A minibinder against a Rhodospirillales response regulator

The starting design is a 73-residue minibinder that lays its third and fourth helices against a two-component system response regulator from Rhodospirillales. Every structure here is computed, and every effect on binding is a prediction rather than a measurement.

Target sequence: MTKEQAHILLVEDDPATQALLSAFLREAGYSVSGASTAEAMRQAMARATVDLILLDLNLPDGDGIQLAHSVRKQSRVPIIMVTARAQPRDRITGLELGADDYVTKPFHPRELVARVRNVLGRLNGNKEAPGGVVYKFAGWEMDLLWRKLTSPDGDPISMTATEFDLLAVLVARAGQPLTRDQLLEATGAPGREVNDRSIDTLISRIRRKLGDARGGQRMVETCHGHGYRFAVDVQAG

Starting binder sequence: SALKEIIEILKEYKVPSYKKFEKIISKFSQKKLEEQLRHTKMFINYHKSFGERPSSKALNDFVEERIKQLQQQ

Modelled complex:
């Protein structure tokens, strides 16, 4: 069977959300099957080849994390977990046990489509991929292709697309002061409202996510009158 | 009404399946119709947040998925 179109299995128990995400995925060129339960998911996987699973952790008939682990034992199909559960413990469990990516609600549907494209592109030997870039700093690991941030303790860290992009710009230019205008430009996406006040708020959130208050402050420094700088050594790999 | 508003939106976007959808959702309670209207507007607003308007095909795909779901219930 010719594989001109990747097939996404969307596991989501809310029908309106399922229909909305399916439409965005189809607009991006994917074929989509929906499943509202763990059993429906298993049946869909038995009936057809599935190229990627979007899996909501909260299903009526099972724990999505345990389901992902079970699928991983039988298949190498990539899994992106989608959930309202943002706690670090939940993220660690999801990513370490079976997921290729972990996305917390709320998210814009275009961000989910981008993650799907990145995961599928990597697995198909993406002809246009610049090669994976992983930044390592102070025991942290930041994967630009999979858009993952992992703490020194192995904890996956939930970040919004804008938070991730802002941190990535800072890390990529470690040691260089970046003005708020430069940070705005690097993180502005069509249809997003980001301004100078939003940069300060995003930096505060990033600092908190990078560890205790002292650790976060030490990595992202305020440069009074200039902006912000990433102040620890970064190794690119 | 919410039903009329949904159908006016789908006609404006030239969604081919609007008559089929109307027949199915005409049976909804007022609360369900208002919920469907909200989701229809959300779909459009997500596109507008990128300075875009959804294509007729994209909105029809959303409508067709809802039809499929409702016919399975």
């Amino acid at each position: 069977m010719t594989k001109e179109q990747a097939h996404i299995l969307l596991v989501e128990d809310d029908p309106a959300t399922q229909a909305l995400l399916s439409a965005f995925l189809r607009e991006a060129g994917y074929s989509v099957s929906g499943a509202s339960t763990a059993e429906a998911m298993r049946q869909a996987m038995a009936r057809a080849t599935v190229d990627l699973i979007l899996l909501d952790l909260n299903l009526p008939d099972g724990d999505g994390i345990q389901l992902a682990h079970s699928v991983r034992k039988q298949s190498r199909v990539p899994i992106i977990m989608v959930t309202a559960r943002a706690q670090p413990r939940d993220r660690i469990t999801g990513l370490e046990l079976g997921a290729d990516d972990y996305v917390t609600k709320p998210f814009h549907p275009r961000e989910l489509v981008a993650r799907v494209r990145n995961v599928l592109g990597r697995l198909n030997g993406n002809k246009e991929a610049p090669g994976g870039v992983v930044y390592k700093f102070a025991g942290w690991e930041m994967d630009l292709l999979w858009r993952k941030l992992t703490s020194p303790d192995g904890d996956p860290i939930s970040m919004t697309a804008t938070e991730f992009d802002l941190l990535a710009v800072l890390v990529a230019r470690a040691g260089q002061p970046l003005t708020r205008d430069q940070l705005l430009e690097a993180t502005g996406a069509p249809g997003r409202e980001v301004n100078d006040r939003s940069i300060d708020t995003l930096i505060s959130r990033i600092r908190r996510k990078l560890g205790d208050a002292r650790g976060g402050q030490r990595m992202v420094e305020t440069c009074h009158g200039h902006g912000y700088r990433f102040a620890v050594d970064v190794q690119a790999g | 009404s919410a039903l009329k508003e949904i159908i006016e939106i789908l006609k404006e976007y030239k969604v081919p399946s609007y008559k089929k959808f109307e027949k199915i959702i005409s049976k909804f309670s007022q609360k369900k119709l208002e919920e469907q209207l909200r989701h229809t507007k959300m779909f459009i607003n997500y596109h507008k947040s990128f300075g875009e308007r959804p294509s007729s095909k994209a909105l029809n795909d959303f409508v067709e998925e809802r039809i499929k779901q409702l016919q399975q219930q």

The site consists of a target helix running through P15, A16, A19, L20, A23, F24, R26 and E27, and a neighbouring stretch from F107 to R110. From binder helix 3, F43 and Y46 cover the target's F24, while H47 hydrogen-bonds to its E27. The binder's F50 and E52 reach toward the target's H108 and R110, and F62, E65, R66 and Q69 of helix 4 follow the target helix. Each trial mutates the binder and is compared with the parent, the best design so far.

Trial 1 changes E to V at position 52, and the modelled interface deteriorates sharply. In the parent, this loop glutamate forms a salt bridge with the target's R110. Valine is short and uncharged, and with it the binder has no reliable placement, which suggests that the charge pair helps anchor the loop.

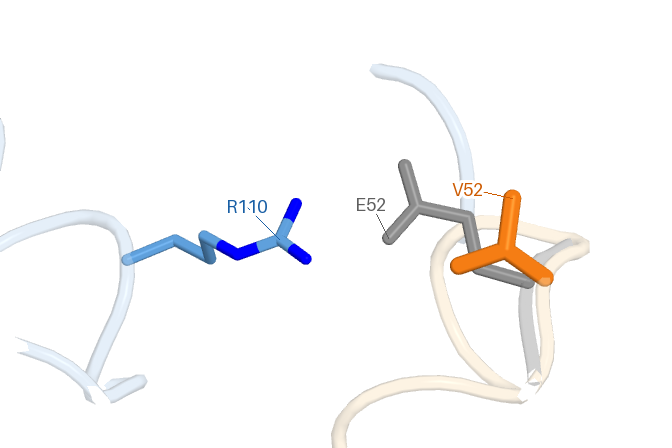
E to V at position 52 near target R110, laid onto the parent's pose, with the old side chain gray, the new one orange and target residues blue. Only one of the repeated predictions is pictured each time, with dashes for its possible hydrogen bonds; the discussion ignores those that don't recur across predictions.

Trial 2 combines H to I at position 39 with F to H at position 50. The pair scores far below the parent. Binder H39 rests against the target's A16, and F50 against its H108 and R110, but the variant cannot be placed with confidence. A smaller, more polar ring at 50 may cover the target less well, though either mutation could be responsible.

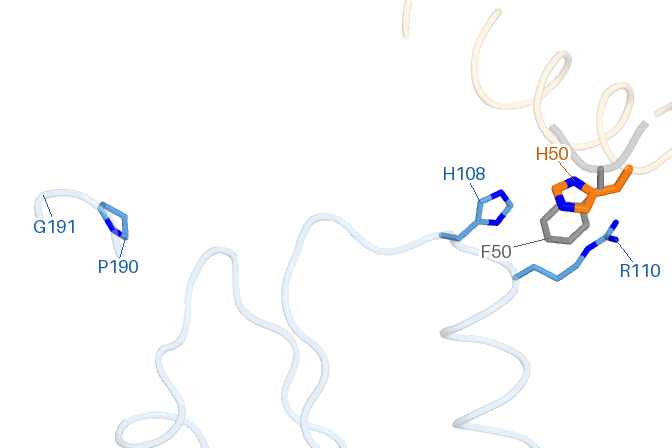
F to H at position 50, with target H108, R110, P190 and G191.

Trial 3, D to F at position 61, is expected to help. The aspartate on helix 4 only grazes the target's R26, whereas the ring lies across A23, R26 and E27. It probably covers the alanine and the greasy stems of the charged residues, while removing a negative charge near E27. The pose shifts too. Binder M42 meets target A16 and L20, Y46 trades its contact with target H108 for a hydrogen bond to the F107 backbone, and H47 loses its bond to target E27. This variant becomes the parent.

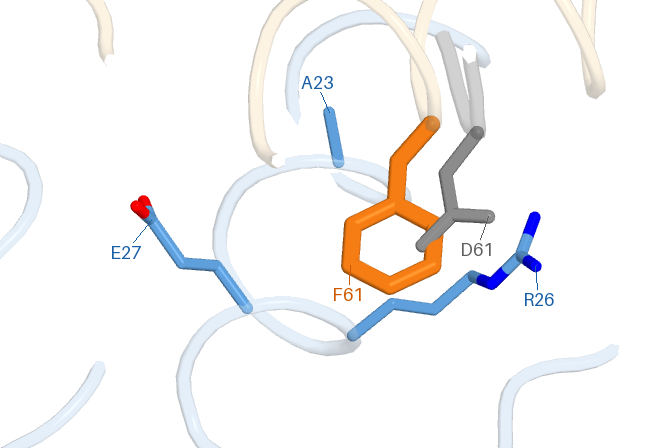
D to F at position 61, with target A23, R26 and E27.

Trial 4 tries F to M at position 61, which underperforms badly in silico. Methionine still touches the target's R26 and E27 but misses A23. Meanwhile, the salt bridge to R26 passes from binder E64 to E65, and binder K68 comes close to that arginine's like charge. A flexible hydrophobic chain seems a poor substitute for a broad ring here, and F61 stays.

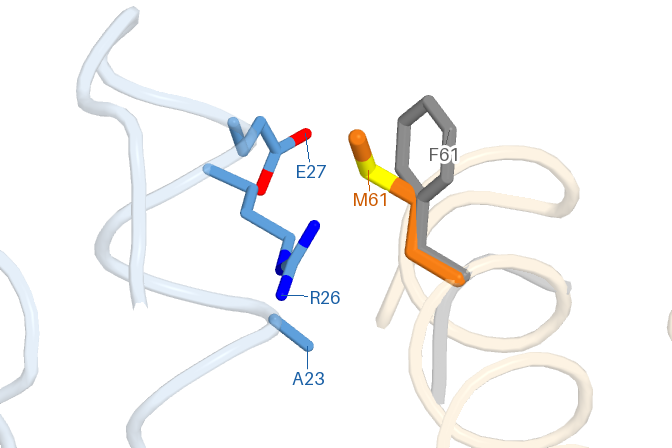
F to M at position 61, with the parent laid onto the new pose and target A23, R26 and E27 drawn.

In trial 5, E to S at position 64 scores about level with the parent. The glutamate's salt bridge to target R26 disappears, and serine finds no lasting partner. Elsewhere, binder R66 picks up target P15, while M42 and E65 lose their packing against target L20 and S22. This bridge appears dispensable, perhaps because water competes for it. The parent keeps E64.

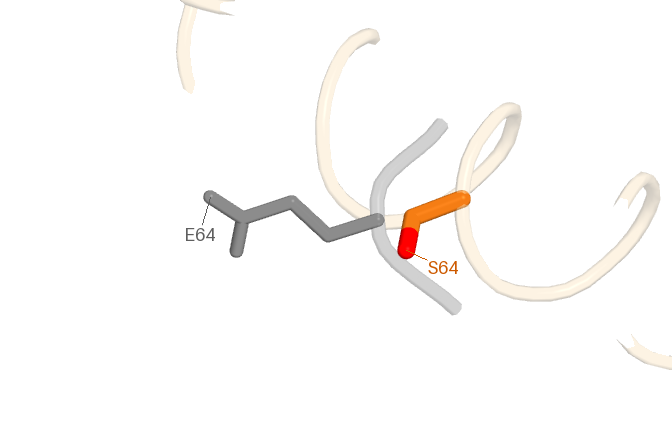
E to S at position 64, with the parent laid onto the new pose and no target residue near enough to draw.

With F to V at position 62, trial 6 is much less likely to bind, by the model. The parent's ring sits against the target's A19 and L20, and the variant has no dependable pose. Valine is hydrophobic too, but it probably cannot span the gap to this patch, and it is less comfortable in a helix.

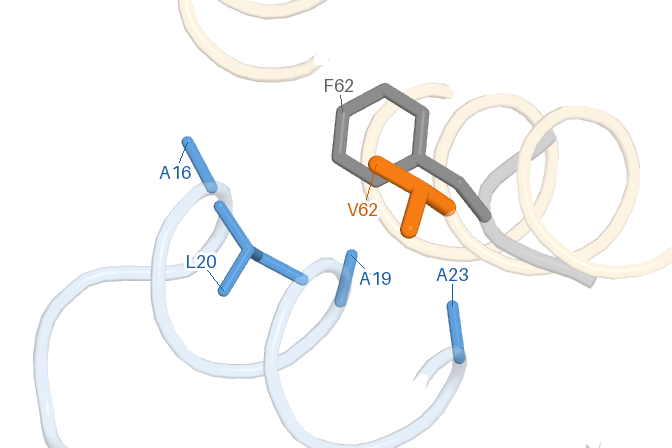
F to V at position 62, laid onto the parent's pose, with target A16, A19, L20 and A23.

Trial 7 replaces Q with W at position 69 and is expected to hurt. Glutamine touches the target's P15 and hydrogen-bonds to both its backbone and Q18. Tryptophan keeps only the packing against P15, and the pose shifts, with binder E65 gaining a salt bridge to target R26. At this end of the site, well-placed hydrogen bonds seem worth more than bulk.

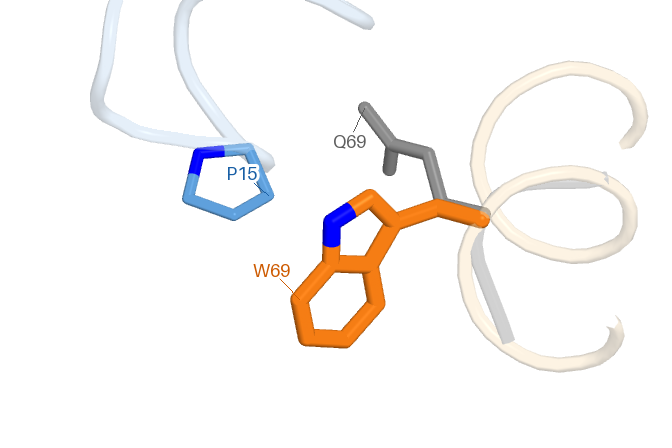
Q to W at position 69, with the parent laid onto the new pose and target P15 drawn.

Trial 8 pairs F to L at position 50 with E to R at position 64, and the modelled interface deteriorates severely. In this parent, F50 covers the target's F107, H108 and P109, while E64 pairs with its R26. The variant finds no convincing placement. Leucine offers less surface, and arginine would put a positive charge beside R26, but the two effects cannot be separated.

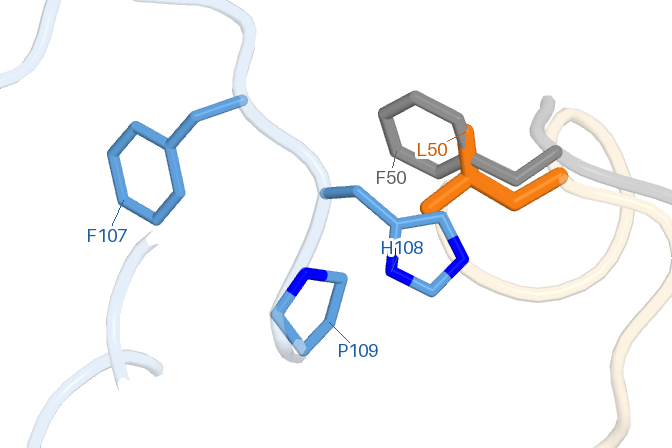
F to L at position 50, laid onto the parent's pose, with target F107, H108 and P109.

Trial 9, H to F at position 47, outperforms the parent in silico. The histidine, which no longer bonds to the target's E27, simply leans on its F24. Phenylalanine keeps that contact and also reaches target P109. A less polar ring plausibly suits the hydrophobic surface between the two, and F47 is carried forward alongside F61.

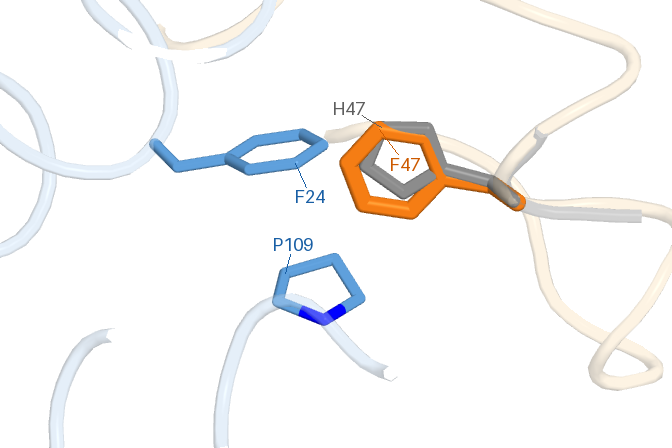
H to F at position 47, with the parent laid onto the new pose and target F24 and P109 drawn.

Trial 10 makes two mutations, E to L at position 52 and A to F at position 58, and scores well below the parent. Leucine touches the target's H108 and P109 but gives up the glutamate's hydrogen bond to H108 and salt bridge to R110. The ring at 58 presses against target A23, F24 and E27, where alanine makes only light contact. Binder F43 loses target F24, Y46 loses its packing on target F107, and S55 loses its bond to target E27. The new contacts may come at the expense of better ones.

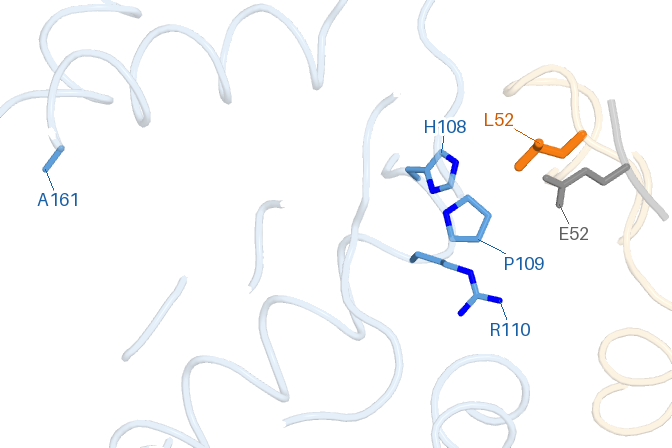
E to L at position 52, with target H108, P109, R110 and A161.

Trial 11 takes A to F at position 58 alone, and it is expected to hurt a great deal. Where alanine skims the target's A23 and E27, the ring leaves the binder without a trustworthy pose. The likely lesson is that there is little room here. This mutation could account for the previous result, so the cost of L52 remains unknown.

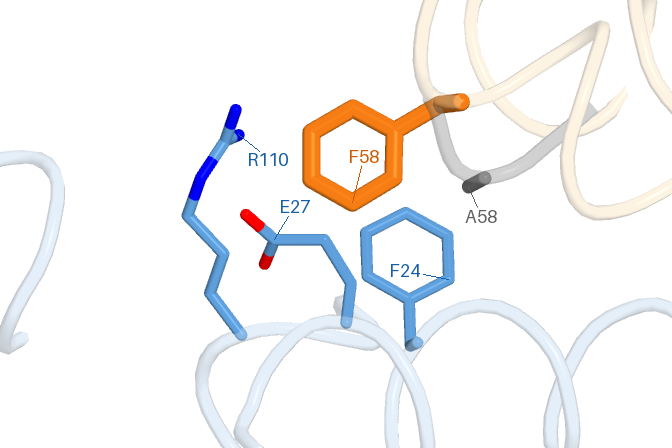
A to F at position 58, with target F24, E27 and R110.

In trial 12, Y to F at position 46 underperforms by a wide margin in silico. Either ring nestles among the target's L20, F24, F107 and P109, but only tyrosine has the hydroxyl that bonds to the F107 backbone. With the packing preserved, that hydrogen bond is the likely difference, perhaps because it satisfies a backbone group that the ring shields from water.

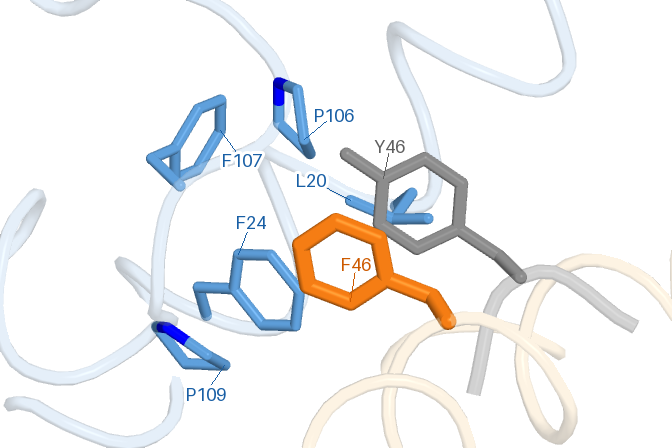
Y to F at position 46, with target L20, F24, P106, F107 and P109.

Trial 13 joins F to Y at position 50 with A to F at position 58. By the model, it is far less likely to bind. The parent's F50 covers target F107, H108 and P109, and its A58 sits lightly by the target helix, whereas the variant has no secure placement. Since F58 alone has the same effect, this says little about tyrosine at 50.

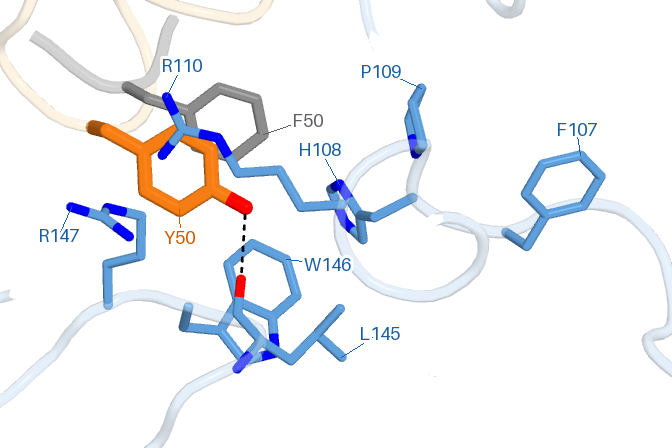
F to Y at position 50, with target F107, H108, P109, R110, L145, W146 and R147.

Trial 14 brings together F to Y at position 47 and R to I at position 66, and the modelled interface improves. Tyrosine keeps the contacts with target F24 and P109, and isoleucine, like arginine, touches target A19. Binder Y46 even loses its packing against target F107, so the contacts do not explain the gain. A compact hydrophobic residue may suit A19, but neither mutation can be credited alone. Both enter the parent.

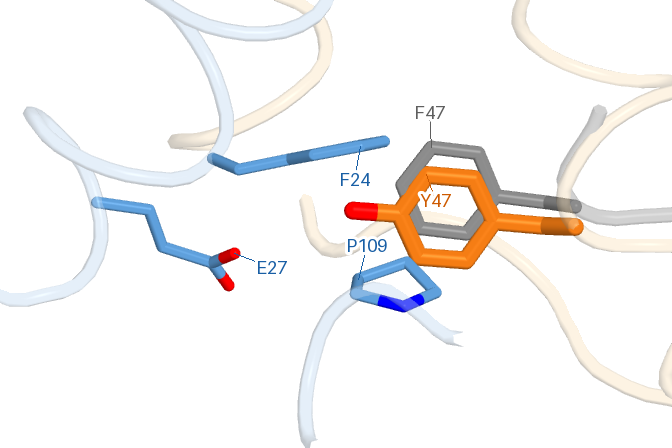
F to Y at position 47, with target F24, E27 and P109.

Trial 15, with F to I at position 50 and E to H at position 65, scores below the parent. Isoleucine retains the target's H108 and P109 but loses F107. Histidine still touches target A19 and now hydrogen-bonds to Q18, but it gives up the glutamate's bond to S22 and salt bridge to R26. Either set of losses could explain the decline.

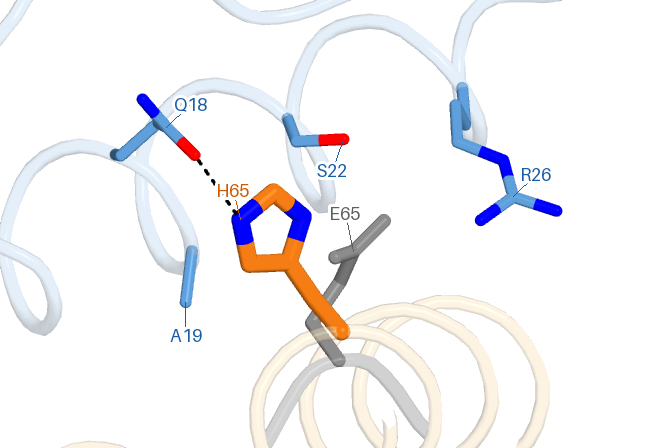
E to H at position 65, with target Q18, A19, S22 and R26.

Trial 16 changes M to W at position 42, and the variant falls far behind in silico. Methionine only brushes the target's A16 and L20. With tryptophan the pose shifts, and the new ring merely grazes target L97, outside the original site. Light contact evidently need not mean spare room, and the bulky ring may not fit the parent's arrangement.

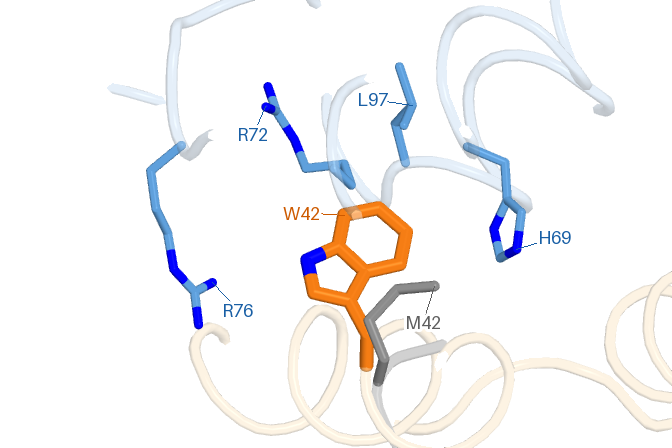
M to W at position 42, with the parent laid onto the new pose and target H69, R72, R76 and L97 drawn.

Trial 17 combines K to Q at position 57 with F to E at position 62, and is expected to hurt substantially. The lysine's faint contact with target E27 vanishes. The binder adopts a different pose, in which E62 leaves target A19 and L20 to touch F24 and form a salt bridge with R110. A charge facing the hydrophobic patch is the likelier cause, given the result with valine, although this trial does not isolate it.

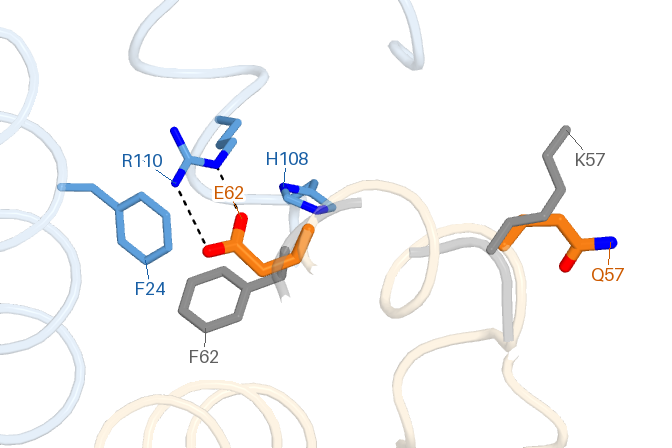
F to E at position 62 and K to Q at position 57, with the parent laid onto the new pose and target F24, H108 and R110 drawn.

The best design overall comes from trial 14 and carries H to Y at position 47, D to F at position 61 and R to I at position 66. It scores far above the starting design, with a confidently predicted interface.

Final binder sequence: SALKEIIEILKEYKVPSYKKFEKIISKFSQKKLEEQLRHTKMFINYYKSFGERPSSKALNFFVEEIIKQLQQQ

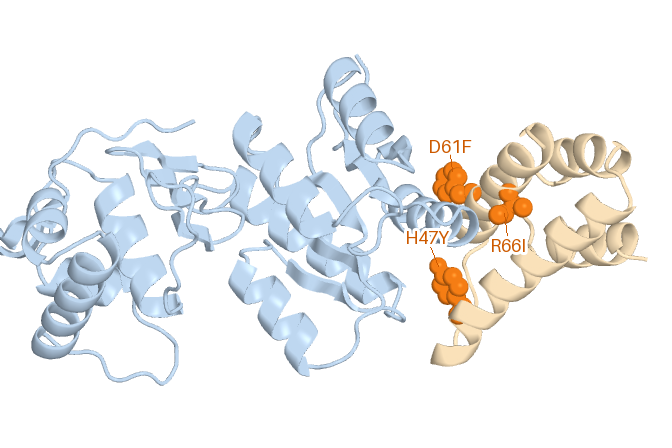
The final complex, with the target pale blue, the binder pale orange and the side chains that differ from the start as orange spheres.

For this target, the predictions favor a binder that lays aromatic rings over the surface from A19 to F24 and across to P109. On helix 3, that means F43 against the target's L20, A23 and F24, tyrosine at 46 to bond to its F107 backbone, and phenylalanine or tyrosine at 47 over its F24 and P109. On helix 4, it means phenylalanine at 61 across the target's A23, R26 and E27, and at 62 against its A19 and L20. Binder F50 is a sensible residue to keep, and I66 is compatible with the best result, though neither position is tested alone.

Around those rings, the predictions favor glutamate at 52 for the target's R110 and glutamine at 69 for its P15 backbone. Binder E65 suits target S22 and R26, on less direct evidence, while position 64 tolerates serine. The changes to avoid are large rings at 42, 58 or 69, smaller or more flexible replacements for F61 and F62, and the loss of either the Y46 hydroxyl or the charge of E52.